Q: What surface of the target does this minibinder cover?

A: The target is a DUF1902 domain-containing protein from Hyphomicrobiales, and the modelled site spans β-strands and nearby helices and loops. All structures and outcomes here are computed predictions, with no binding measurements behind them.

Q: Here is the target sequence: MSEKLRVICYQDHGVWLAQALEHDICVQADSLDDLYGRLEVAVRLESESGGLDNIAPAPAHFQRMWDKKAGSYTPMSANSDHYEMALAA

And here is the starting binder: MLVRARYLAQIRRKGKLVITFLVSFEKGGSERVYQFVAEFDLKTDEVKILSHDPISEKLAEIAIKAVEAFGRKLVKQYKEMLKRGEEEDEENN

Call the best design at any point the baseline. What does Leu8→Tyr, in the binder's first strand, do?

A: It scores below the baseline. Neither the starting binder nor this variant is placed reliably on the target, so contacts cannot explain the difference.

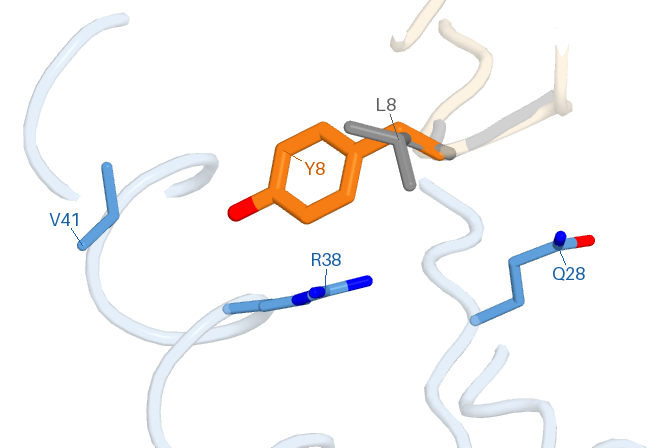
Binder Leu8→Tyr, with the old side chain gray, the new one orange, and target Gln28, Arg38 and Val41 blue. Each close-up shows one of several predicted models, with close polar atoms joined by dashes; the text goes by what most predictions agree on, which may be fewer bonds.

Q: And Ile11→Val, on the same strand?

A: It scores about level with the baseline, so Ile11 stays. This variant does have a defined position, with Val11 against the target's Ile25, Glu46 and Ile55, but that brings no clear advantage.

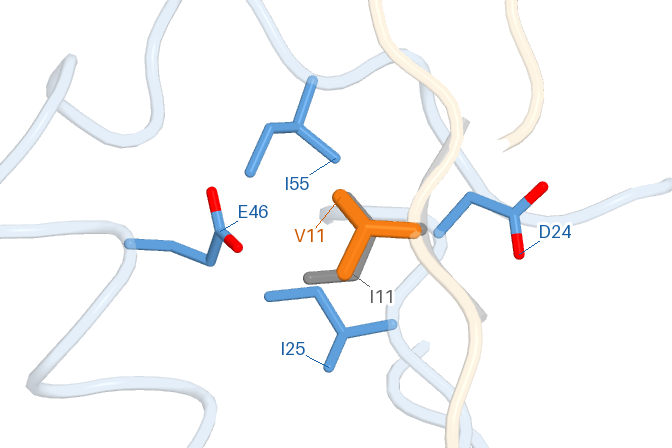
Ile11→Val beside target Asp24, Ile25, Glu46 and Ile55.

Q: What about Arg12→Lys, next door?

A: That is expected to reduce affinity, although the positive charge is preserved. The binder's placement remains uncertain, and so does the cause.

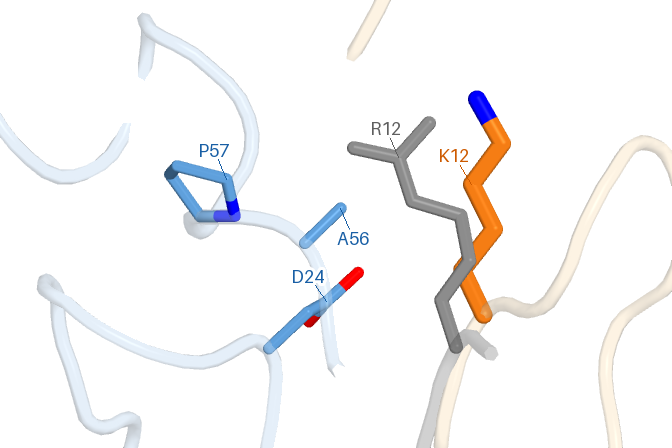
Arg12→Lys with target Asp24, Ala56 and Pro57.

Q: Suppose Arg12→Tyr comes with Met81→Ala, in the binder's helix?

A: The pair scores below the baseline. One mutation trades a charge for a ring and the other shortens a hydrophobic side chain, but there is no dependable interface to inspect, and their effects cannot be separated.

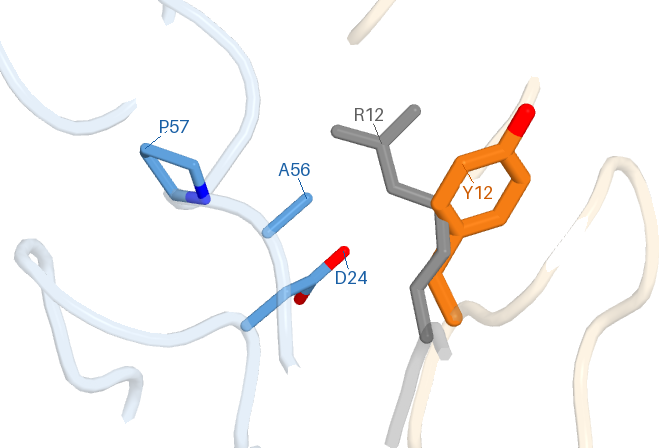
Arg12→Tyr with target Asp24, Ala56 and Pro57.

Q: Back on the strand, how does Arg13→Asn fare?

A: It is expected to reduce affinity. A long, positive side chain becomes a short, neutral amide, and the binder still has no settled position.

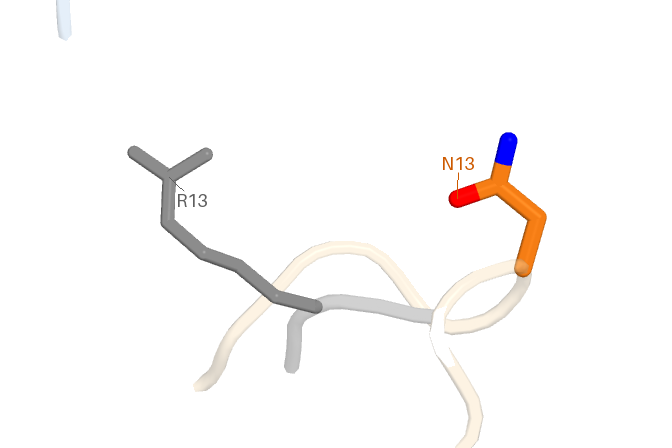
Arg13→Asn, with the old binder laid onto the new pose and no target residue near enough to draw.

Q: And the longer amide, Arg13→Gln?

A: This also scores below the baseline. Both amides remove a charge, which may matter, but neither variant offers trustworthy contacts to support that inference.

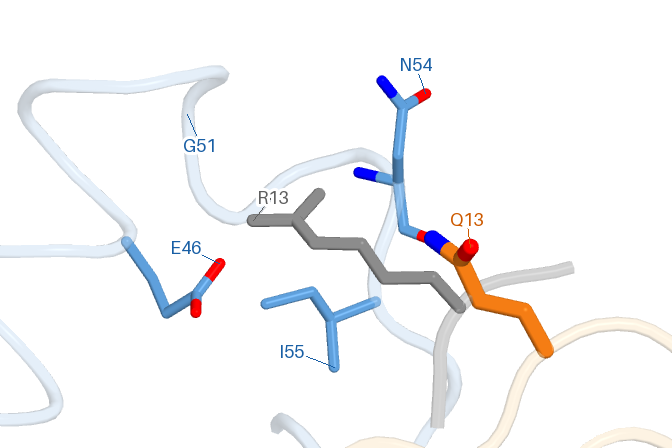
Arg13→Gln among target Glu46, Gly51, Asn54 and Ile55.

Q: What happens with Ala9→Ile?

A: It scores far above the starting design and becomes the baseline. The binder now docks in a defined way, with Ile9 reaching from its strand to the target's Val27, Arg38 and Ala42. The larger hydrophobic side chain probably fills space between the target's strand and helix that alanine cannot. Its β-branched shape also suits a strand.

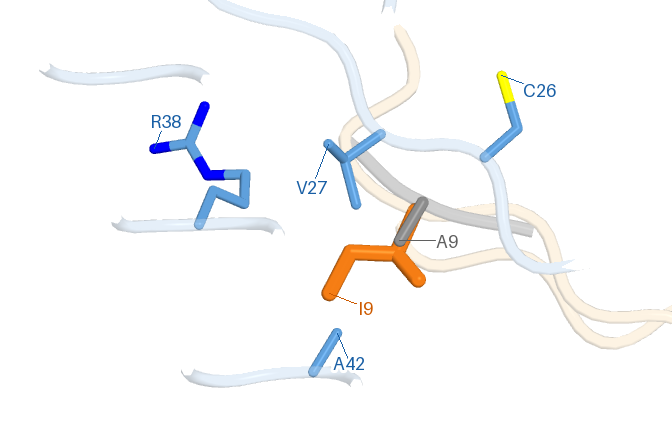
Ala9→Ile amid target Cys26, Val27, Arg38 and Ala42.

Q: With Ile9 in place, what does Arg13→Glu do?

A: It is expected to reduce affinity, so Arg13 stays. Arginine forms a salt bridge with the target's Glu46, whereas glutamate only grazes the target's Asn54. Binder Lys14 also loses its backbone hydrogen bond to that asparagine. A new salt bridge between binder Arg12 and target Asp24 apparently cannot compensate. Together with the amide variants, this suggests that position 13 needs a positive charge.

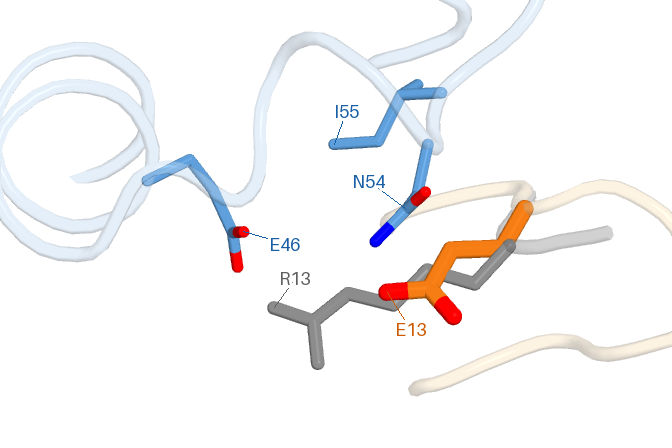
Arg13→Glu near target Glu46, Asn54 and Ile55.

Q: How about Leu8→Ile together with Lys14→Pro, in the loop after the strand?

A: The pair is expected to enhance affinity, and both mutations join the baseline. Like leucine, Ile8 makes a backbone hydrogen bond with target Gln28 and rests against target Arg38. Pro14 still touches target Asn54 but gives up the backbone hydrogen bond, while the backbone of binder Tyr7 gains one to target Gln28. Isoleucine may steady the strand and proline may stiffen the loop, though neither can be credited alone.

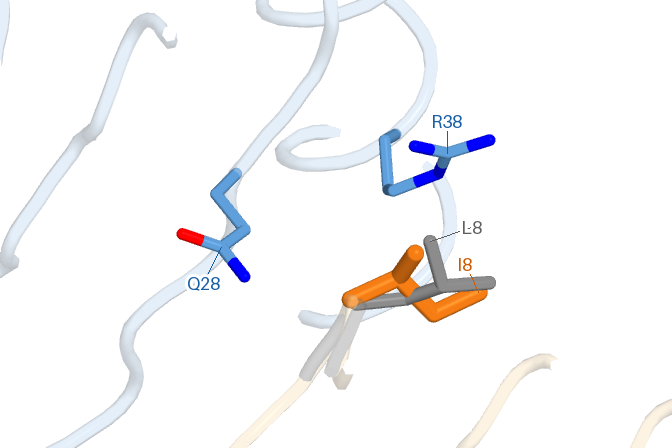
Leu8→Ile beside target Gln28 and Arg38.

Q: What does Ile11→Lys do?

A: It scores far below the baseline. Ile11 nestles against the target's Ile25, Glu46 and Ile55. Lysine keeps the first two, reaches target Ala42 and even forms a salt bridge with Glu46, but loses Ile55. Placing a charge in this largely hydrophobic spot probably costs more than the salt bridge returns.

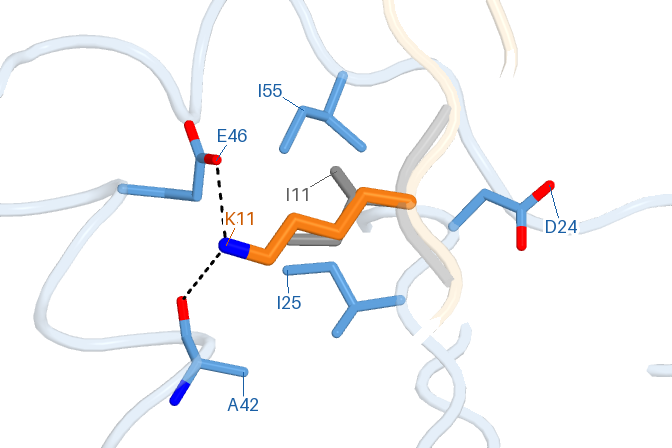
Ile11→Lys among target Asp24, Ile25, Ala42, Glu46 and Ile55.

Q: And Pro14→Tyr?

A: That is expected to reduce affinity, so proline stays. Tyrosine keeps the contact with target Asn54 and adds a hydrogen bond to it. Further hydrogen bonds link binder Tyr7 to target Gln28, and the backbones of binder Arg12 and target Ala56. These gains do not explain the decline; losing proline's rigidity is one possible cause.

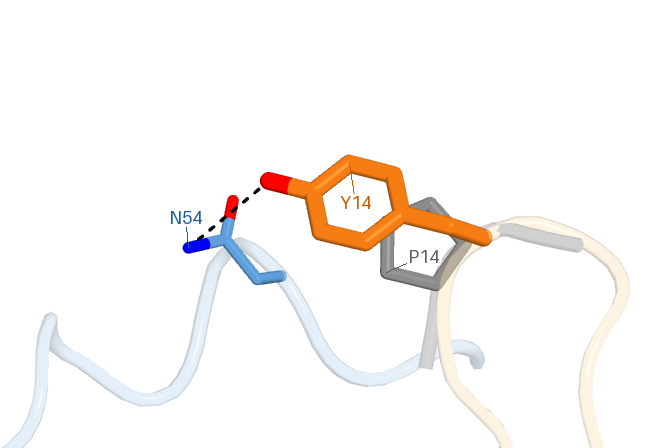
Pro14→Tyr next to target Asn54.

Q: What comes of combining Ile8→Asp with Met81→Ile?

A: The combination is expected to reduce affinity sharply. In the baseline, Ile8 pairs its backbone with target Gln28 and leans on target Arg38, while Met81 lies against the target's Pro59 and Phe62. The variant can no longer be placed with confidence. Aspartate suits strands poorly, and isoleucine may fit the helix contact less well, so either or both could be responsible.

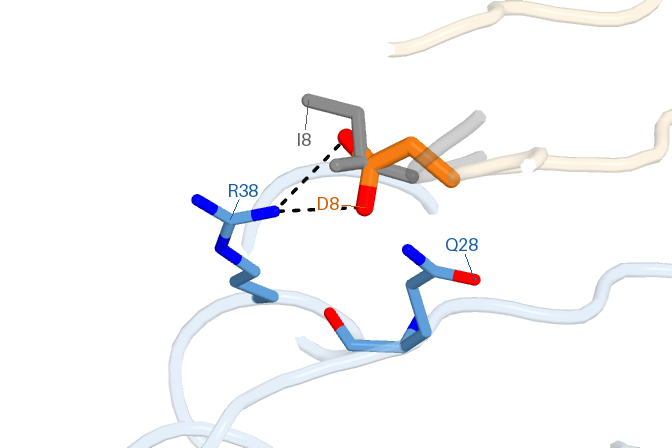
Ile8→Asp with target Gln28 and Arg38.

Q: How does Gln10→Arg, in the binder's strand, compare?

A: It scores above the baseline and is carried forward. Glutamine makes a backbone hydrogen bond with target Cys26. Arginine retains it, lies against that cysteine, and adds a hydrogen bond to target Gln19 and a salt bridge with target Asp24. Its reach and charge plausibly account for the gain.

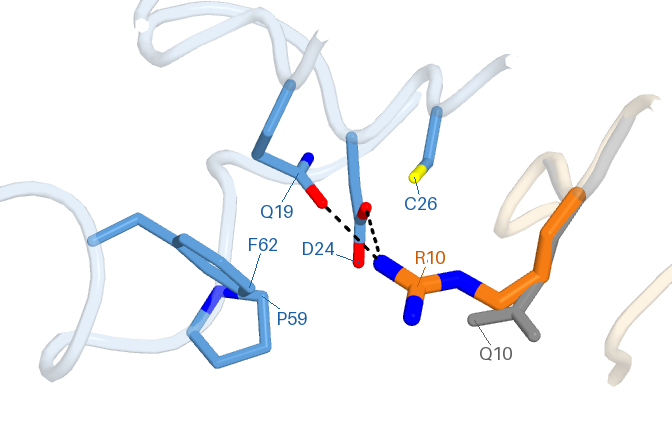
Gln10→Arg with target Gln19, Asp24, Cys26, Pro59 and Phe62.

Q: What about Ile11→Leu?

A: This variant scores below the baseline. Leucine still meets the target's Ile25 and Glu46 but misses Ile55, and binder Tyr7 swaps its backbone hydrogen bond to target Gln28 for a side-chain one. Leucine and lysine both lose Ile55 and fall behind, while valine touches it and holds level in the starting design. That suggests a β-branched shape fits here.

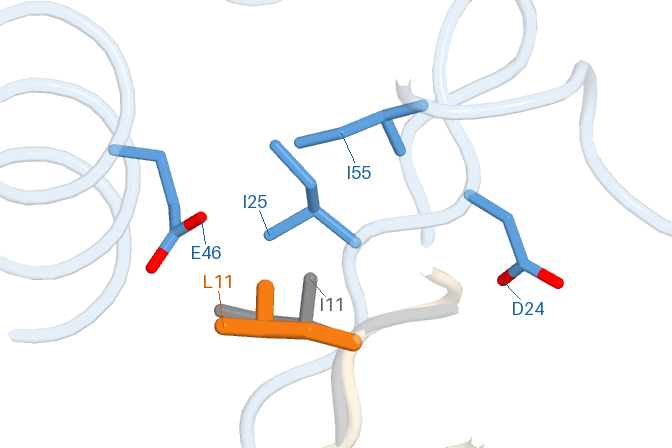
Ile11→Leu beside target Asp24, Ile25, Glu46 and Ile55.

Q: And Tyr7→Phe with Ile9→Met?

A: Together they are expected to reduce affinity. Phe7 preserves tyrosine's packing and backbone hydrogen bond with target Gln28. Met9 keeps the target's Val27 and Ala42 but loses Arg38. That makes position 9 the likelier cause, although the pair does not isolate it.

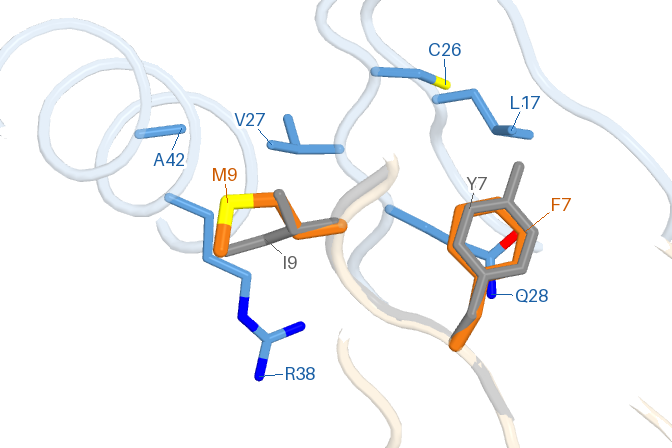
Tyr7→Phe and Ile9→Met with target Leu17, Cys26, Val27, Gln28, Arg38 and Ala42.

Q: What if Ile9→Tyr accompanies Arg84→Trp, in the helix?

A: That scores below the baseline. Tyr9 touches the same target residues as isoleucine. Arg84 only brushes target His61, and tryptophan finds no lasting contact. Elsewhere, binder Tyr7 loses its backbone hydrogen bond to target Gln28, and binder Pro14 leaves target Asn54. The bulky ring at position 9 may shift the strand, but Trp84 could also contribute.

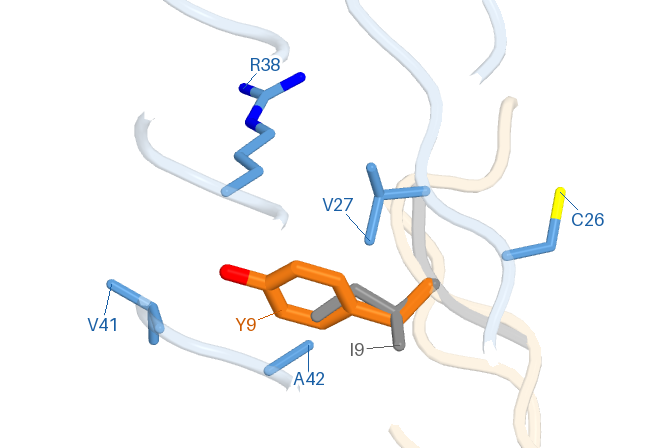
Ile9→Tyr amid target Cys26, Val27, Arg38, Val41 and Ala42.

Q: How does Tyr7→Leu fare?

A: Predicted affinity is essentially unchanged, and Tyr7 stays. Leucine makes the same backbone hydrogen bond to target Gln28 and also sits against it, so the aromatic ring appears dispensable.

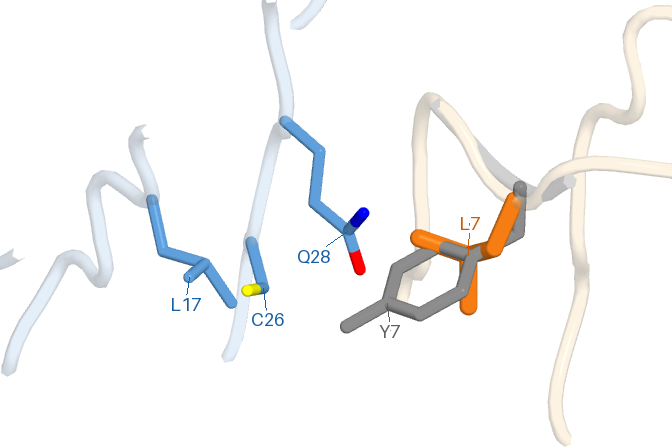
Tyr7→Leu near target Leu17, Cys26 and Gln28.

Q: Which design is best overall?

A: The one carrying Leu8→Ile, Ala9→Ile, Gln10→Arg and Lys14→Pro. It scores far above the start and has a confidently predicted interface.

Its sequence is: MLVRARYIIRIRRPGKLVITFLVSFEKGGSERVYQFVAEFDLKTDEVKILSHDPISEKLAEIAIKAVEAFGRKLVKQYKEMLKRGEEEDEENN

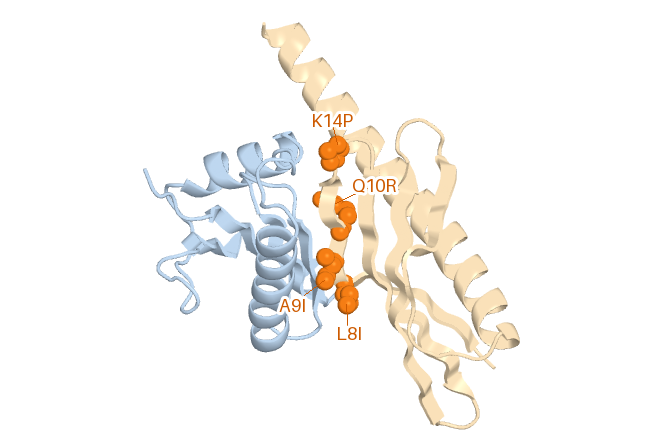
The whole final complex, with the target pale blue, the binder pale orange, and side chains that differ from the start as orange spheres.

Q: So what does this target want from a binder?

A: The predictions favor a strand that pairs its backbone with the target's, joining binder positions 8, 10 and 12 to target Gln28, Cys26 and Asp24. Between those positions they favor β-branched hydrophobic side chains: Ile9 against target Val27, Arg38 and Ala42, and Ile11 against target Ile25, Glu46 and Ile55.

Around that core, binder Arg10 and Arg13 meet the target's acidic Asp24 and Glu46. Ile8 and Pro14 are favored as a pair, and position 7 accepts tyrosine or leucine.

Other modelled contacts are not tested individually. Binder Arg6 pairs with target Asp30. In the binder's helix, Tyr78, Met81 and Leu82 cover target Pro59, while Glu88 and Asp89 form salt bridges with target Arg64.

The predictions argue against alanine at position 9, lysine or leucine at 11, tyrosine at 14, and removing or reversing the charge at 13. Less firmly, they disfavor replacing Arg12, or placing tyrosine or aspartate at 8 and methionine or tyrosine at 9. They favor added polar contacts where the hydrophobic fit and the loop's proline are preserved.